Target, prefoldin subunit 1: MSMNPEALQKLLIEMDNQLNVSRAELSMCNLQLDRVNTNLNLIHLTTKSLNKLCNTKDNEAVWQGIGKAFVKNDVNSYLKEMSQDEKEFSESKENLNKKKNYLETTLDKTLENMTQIVGNVKK

Starting nanobody, numbered sequentially along the chain: EVQLVESGGGVVQPGGSLRLSCAASGFTLGDHFMYWYRQAAGIERELIASITRRGYTSYVDSVKGRFTISRDNSENTMYLQMNSLRAEDTGLYYCAKLISSDFSVLDQLLTGDLVWGQGTLVTVSS

A model of the two together, with the target as the first chain:
Amino acid sequence: MSMNPEALQKLLIEMDNQLNVSRAELSMCNLQLDRVNTNLNLIHLTTKSLNKLCNTKDNEAVWQGIGKAFVKNDVNSYLKEMSQDEKEFSESKENLNKKKNYLETTLDKTLENMTQIVGNVKK
Amino acid sequence: EVQLVESGGGVVQPGGSLRLSCAASGFTLGDHFMYWYRQAAGIERELIASITRRGYTSYVDSVKGRFTISRDNSENTMYLQMNSLRAEDTGLYYCAKLISSDFSVLDQLLTGDLVWGQGTLVTVSS
């Protein structure tokens, strides 16, 4: 029914702090997901272009831009390198999505519990 | 501008049903925690139901099993289905949201300094 008022106040303050921590962690997680998705999109576009424009059966030579210069590479080595990178980013994305779901659930549960405690006290 | 407009209130006999609506404008309702409150004459507003951004619902004991909160994000509207109404459910019903979910959440809830609608009256009498 009711707790010691001082203990109840400490509980609510701690829940509010937990809400702030979870919100900060979620914001960082979303930033990391944006970076991973950007890299995955670049890899997918580059892979599609190489397969469309180059003869992979003949292992065609291509020029890979590296800023102010181009490096000659064979198309199959380039595709293999991007496939390895794609696996790494996809694994990171999967892990970040699991963390995001955990943080979103934690944030919702904390706010819901705090709302109910405050609603019962203010009555 | 941010607005909440309740509708659907009316006079109903005990055991009856009503469905309240809360139309939101100026923000996307599905991105926010939304609340239903009610106020009987001479009493402070009381929380009765909530819905999270992910759609999880919560109810106070006095309405659990009788009231159902829901939303339609395509219509930017929240609903309260009220069944098995009792005389004690008579009051002014408000929808509400936090002014900010990022700052001073506890203070907003404790003081009632929220974004409120104007309310819709529900009268349960024989």

All structures and binding outcomes here come from prediction, not measurement.

## Step 1: R54N/L109V

Problem: Binder R54 in CDR2 forms a salt bridge with target E104, hydrogen-bonds to N101 and touches D108. Binder L109 in CDR3 rests on target M114. What does R54N/L109V do?

Solution: Computed binding goes down, so the starting design remains the template, the best design so far. No reliable pose emerges, but lost charge or shorter reach could be responsible.

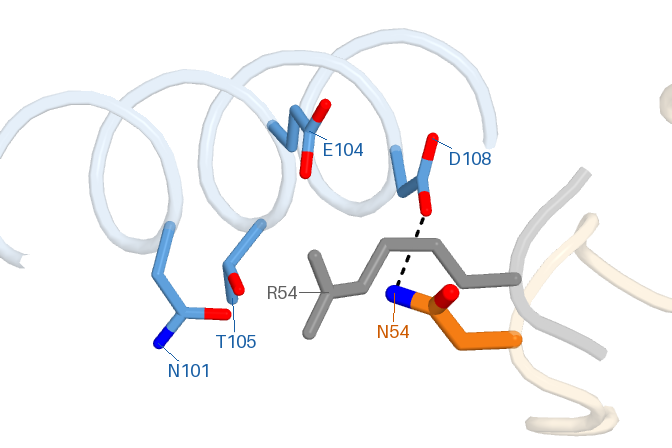
R54N near target N101, E104, T105 and D108, with the old side chain gray, the new one orange and target residues blue. The close-ups each come from a single predicted structure, whose polar contacts are dashed; the text goes by what most predictions agree on, which may be fewer bonds.

## Step 2: L110E

Problem: Binder L110 lies against target V118, and its backbone hydrogen-bonds to target K122. How does L110E fare?

Solution: Predicted affinity is lower, and the template stays. The new contacts are uncertain, though a charged side chain probably suits the nonpolar V118 poorly.

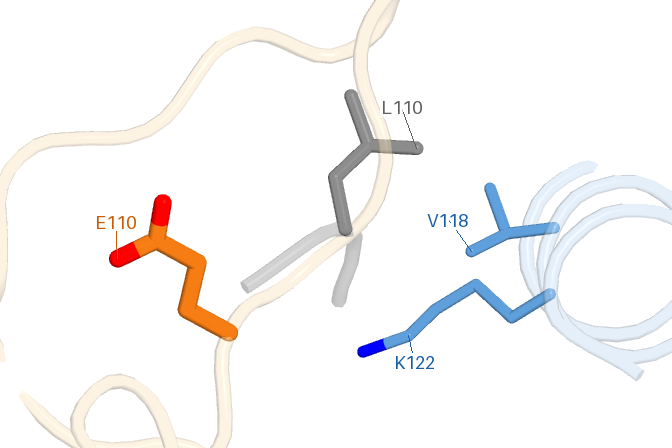
L110E laid onto the template's pose, with target V118 and K122.

## Step 3: R53K/L106I

Problem: Binder R53 pairs with target D108, while binder L106 nestles among target L12, I13, D16 and M114. What follows from R53K/L106I?

Solution: The prediction is about level, and neither mutation is kept. The pose is unresolved, but preserving charge at one site and hydrophobicity at the other may explain the tie.

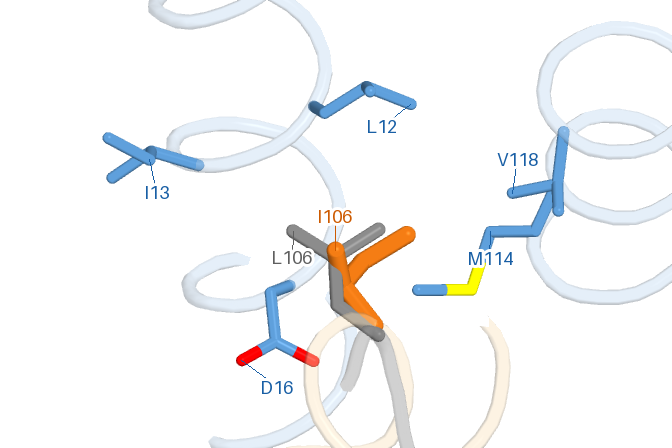
L106I among target L12, I13, D16, M114 and V118.

## Step 4: F33Y/R54K

Problem: Binder F33 in CDR1 touches target D108 and L111, and binder R54 pairs with target E104. How does F33Y/R54K compare?

Solution: Computed binding hardly moves, leaving the template in place. No dependable pose shows why, although the aromatic ring and positive charge both survive.

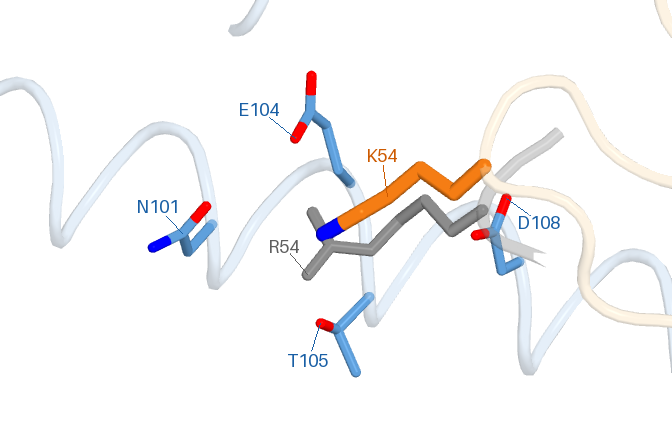
R54K beside target N101, E104, T105 and D108.

## Step 5: L109V/T111I

Problem: Binder L109 contacts target M114, and binder T111 grazes target K122. What comes of L109V/T111I?

Solution: This poorer predicted binder is set aside, with its contacts undetermined. Both variants containing L109V lose ground, hinting that valine is too short, though neither isolates it.

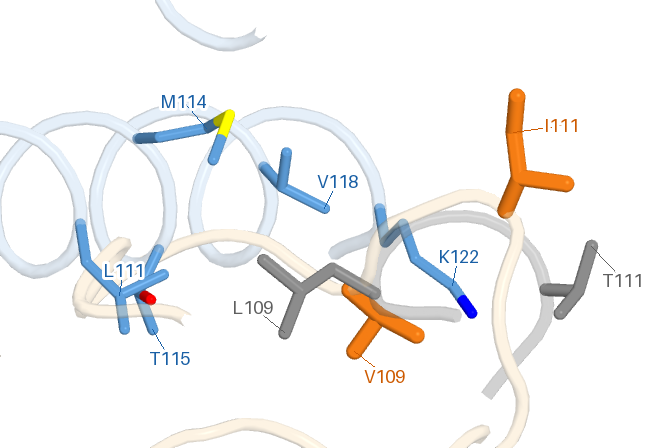
L109V/T111I overlaid on the template's pose, with target M114, V118 and K122.

## Step 6: T52L/L110F

Problem: Binder T52 in CDR2 sits against target D108, and binder L110 against target V118. What does T52L/L110F do?

Solution: The pair comes out behind in the prediction and is dropped. Either larger side chain might crowd the target helix, but there is no trustworthy pose to check.

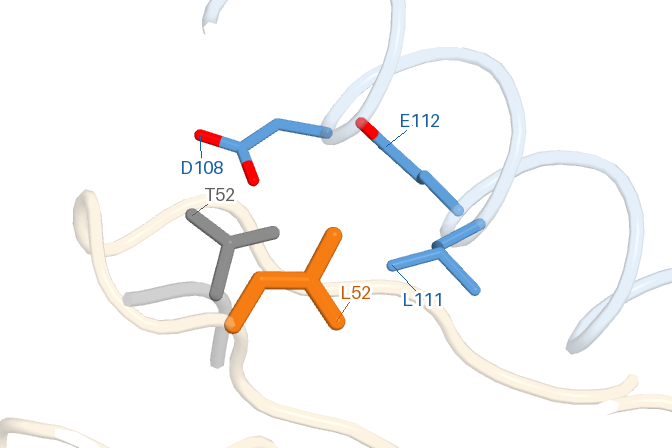
T52L near target D108, L111 and E112.

## Step 7: L109T

Problem: Binder L109 leans on target M114. What happens with L109T alone?

Solution: Predicted affinity falls, so leucine stays. The pose is uncertain, but threonine, like valine, is short and branches near the backbone, suggesting that M114 calls for leucine's nonpolar reach.

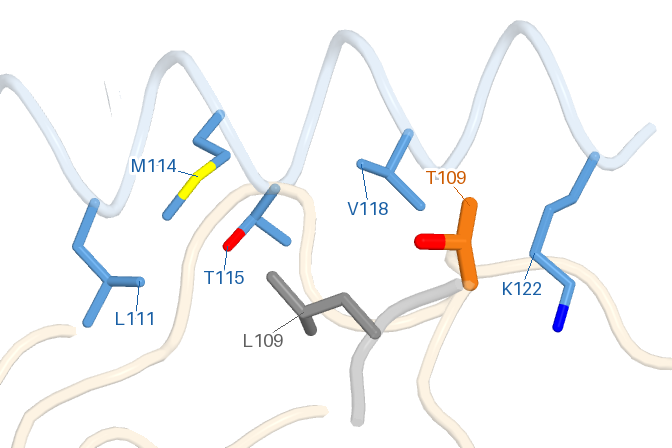
L109T placed on the template's pose, with target M114, T115 and V118.

## Step 8: V105M

Problem: Binder V105 in CDR3 meets target L19. How does V105M fare?

Solution: It is predicted to destabilize the complex and is not kept. Its contacts are unresolved. Since methionine is also hydrophobic, valine's compact shape may be what matters.

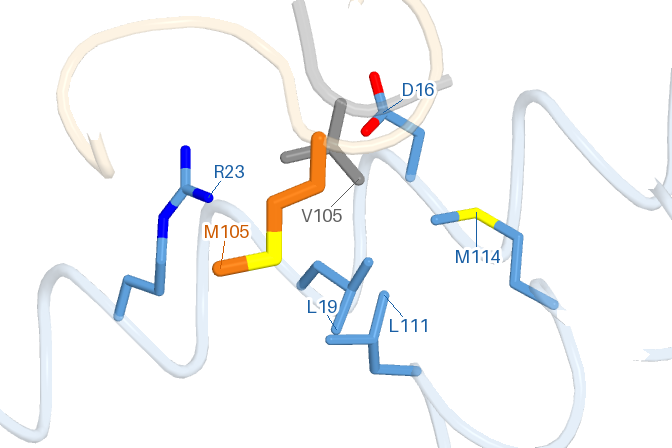
V105M with target D16, L19, R23 and M114.

## Step 9: R53K/Y56G

Problem: Binder R53 forms a salt bridge with target D108, which binder Y56 only brushes. What is the effect of R53K/Y56G?

Solution: Computed binding goes up, and this variant becomes the template. K53 holds no steady contact, and G56 just reaches target E112. Binder framework residue L47 gains contact with target V118, while binder L110 loses its backbone bond to target K122. These contacts do not readily explain the gain, though removing the bulky ring may let CDR2 settle differently.

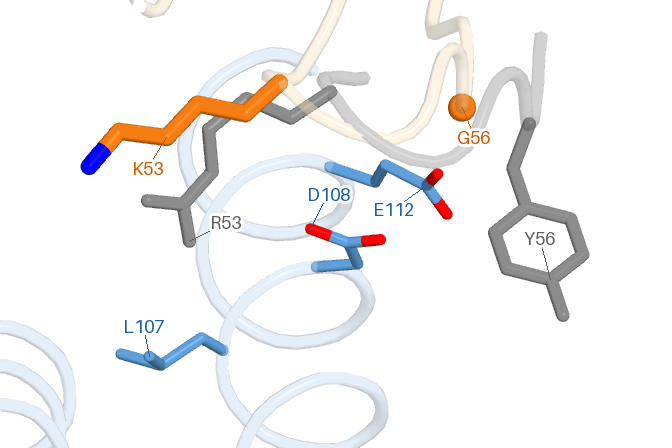
R53K/Y56G near target L107, D108 and E112.

## Step 10: V105R

Problem: Binder V105 touches target L19 and now makes a backbone hydrogen bond to target D16. What does V105R do?

Solution: Predicted affinity is lower, and valine is retained. The variant cannot be placed reliably. Arginine could in principle pair with D16, but like methionine it may be too long.

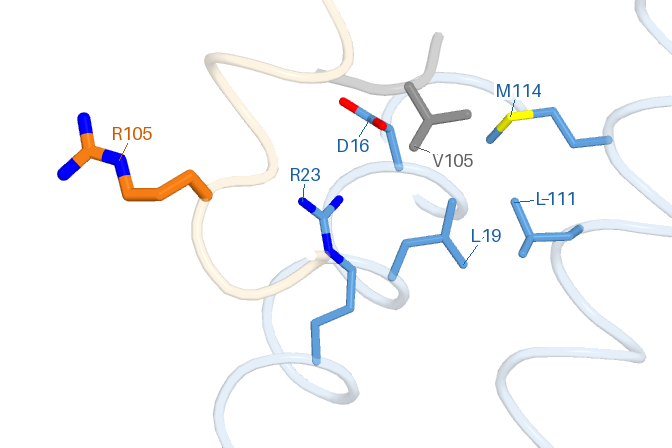
V105R superimposed on the template's pose, with target D16, L19 and R23.

## Step 11: S101E

Problem: Binder S101 in CDR3 hydrogen-bonds through its backbone to target R23. How does S101E compare?

Solution: It comes out ahead in the prediction and joins the template. E101 keeps the same bond without a new salt bridge, so the likely benefit is looser attraction to the positive R23.

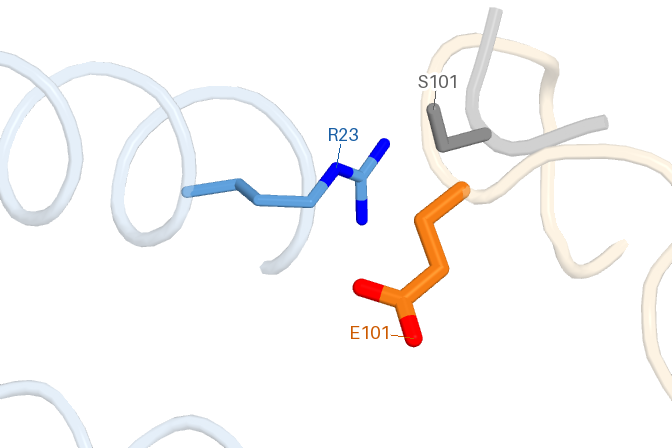
S101E beside target R23.

## Step 12: F33V/G56S

Problem: Binder F33 rests on target L111, and binder G56 skims target E112. What follows from F33V/G56S?

Solution: The result is a better predicted binder and the new template. S56 touches target D108 and hydrogen-bonds to E112. V33 hardly reaches L111, and binder R54 stops packing against D108. The new hydrogen bond plausibly helps, but the two mutations are not separated.

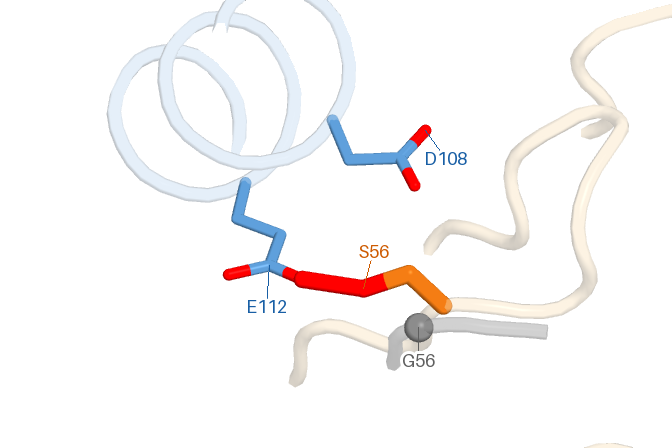
G56S with target D108 and E112.

## Step 13: E101L/L114G

Problem: Binder E101 has a backbone bond to target R23, while binder L114 makes no lasting target contact. What does E101L/L114G do?

Solution: Computed binding drops, and the template stands. L101 lies against R23 without the bond. Binder L110 loses target V118, although binder L47 and R54 gain contacts. The cost may come from losing the negative charge or from glycine loosening CDR3.

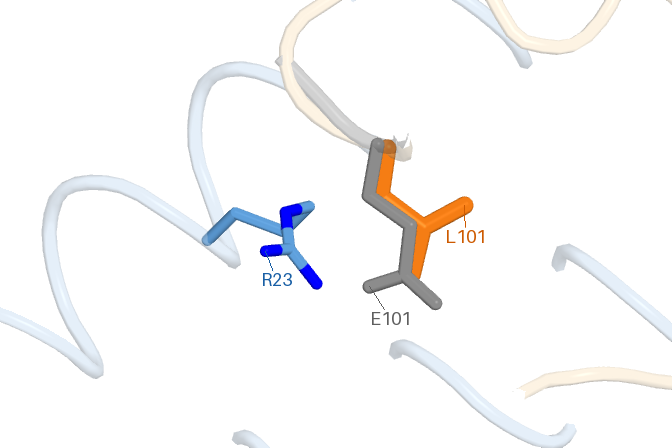
E101L next to target R23.

## Step 14: R54L/V105E

Problem: Binder R54 now forms salt bridges with target E104 and D108 and hydrogen bonds with N101 and T105. Binder V105 touches target L19 and M114, with a backbone bond to D16. How does R54L/V105E fare?

Solution: Predicted affinity is far lower, and both mutations are discarded. L54 touches D108 and bonds to it through the backbone, but arginine's polar network is gone. E105 pairs with target R23 yet sits near the like-charged D16, and binder S50 loses its hold on target T115. Lost salt bridges and charge repulsion may both contribute.

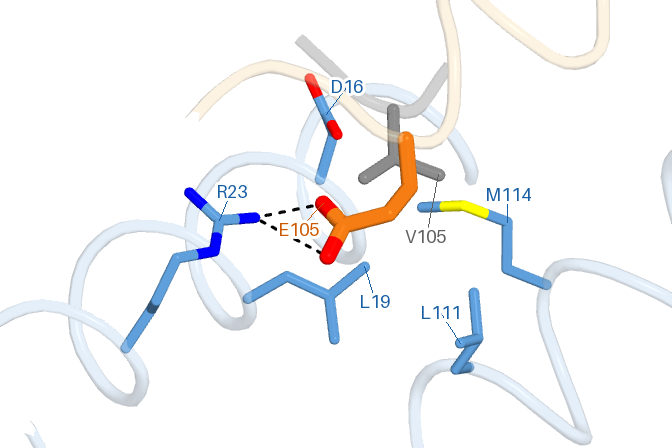
V105E among target D16, L19, R23, L111 and M114.

## Step 15: T52Y/S104Y

Problem: Binder T52 hydrogen-bonds to target D108 and touches L111, while binder S104 hydrogen-bonds to target D16. What comes of T52Y/S104Y?

Solution: The pair is predicted to destabilize the complex, so the template is unchanged. Y52 spreads over target D108, L111 and E112, Y104 finds no steady partner, and both hydrogen bonds vanish. Binder Y35 replaces S50 at target T115. Small hydroxyl side chains probably fit these aspartates better than large rings do.

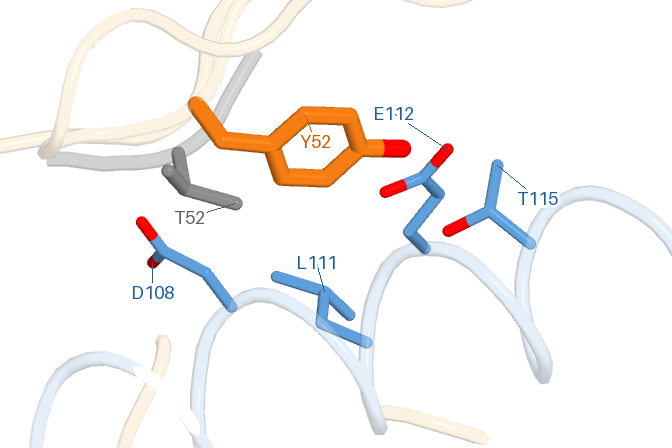
T52Y with target D108, L111, E112 and T115.

## Step 16: S58N/S104K

Problem: Binder S58 hydrogen-bonds to the backbone of target E112 and touches T115, while binder S104 bonds to target D16. What does S58N/S104K do?

Solution: It comes out far behind in the prediction and is not adopted. N58 bonds to target Q116 instead, and K104 only grazes D16. Binder V60 and D61 lose target N120, even as binder E101 gains a salt bridge with target R23. The longer side chains may shift the binder, though the blame cannot be divided.

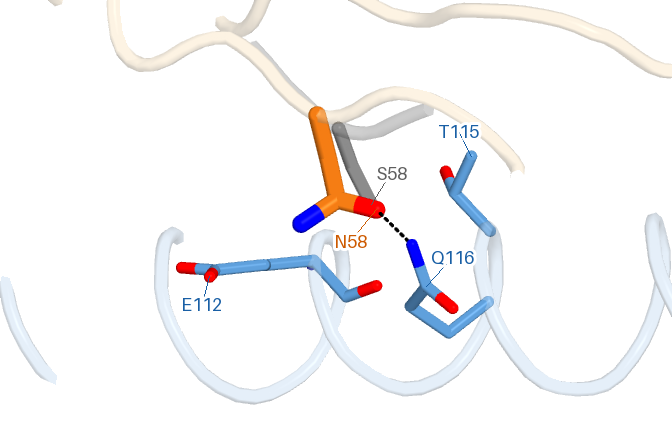
S58N near target E112, T115 and Q116.

## What does this target want from a binder?

The best design comes from step 12 and carries F33V/R53K/Y56S/S101E. It is a far better predicted binder than the start, with a moderately confident modelled interface.

Its sequence: EVQLVESGGGVVQPGGSLRLSCAASGFTLGDHVMYWYRQAAGIERELIASITKRGSTSYVDSVKGRFTISRDNSENTMYLQMNSLRAEDTGLYYCAKLISEDFSVLDQLLTGDLVWGQGTLVTVSS

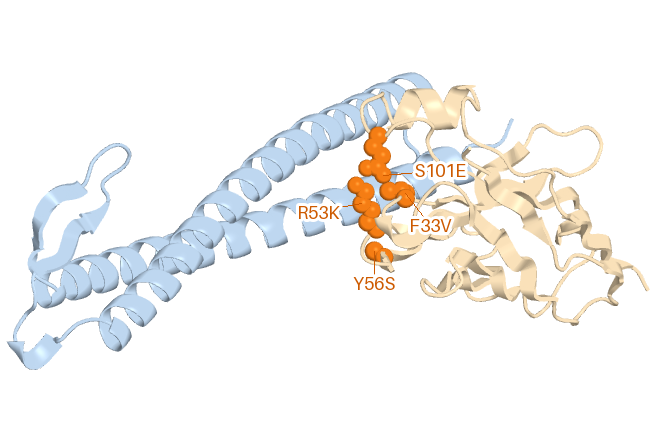
The whole final complex, with the target pale blue, the binder pale orange and side chains that differ from the start as orange spheres.

In CDR3, the predictions favor a compact valine at 105 against target L19, and leucines at 109 and 110 against target M114 and V118. Binder L106 covers target L12 and I13, and isoleucine appears tolerated there. Beside this hydrophobic patch, they favor glutamate at 101 near target R23 and a small serine at 104 for target D16.

In CDR2, they favor a positive side chain at 54 for target E104 and D108, and small hydroxyl residues at 52, 56 and 58 along target D108 and E112, although this evidence comes from paired mutations. Binder L47, S50 and Y59 through D61 extend the interface along the target helix from T115 to N120.

The predictions argue against long or charged residues at binder position 105, shorter ones at 109 and an acid at 110. More tentatively, they disfavor removing the charge at 54 or adding bulk at 52, 58 and 104.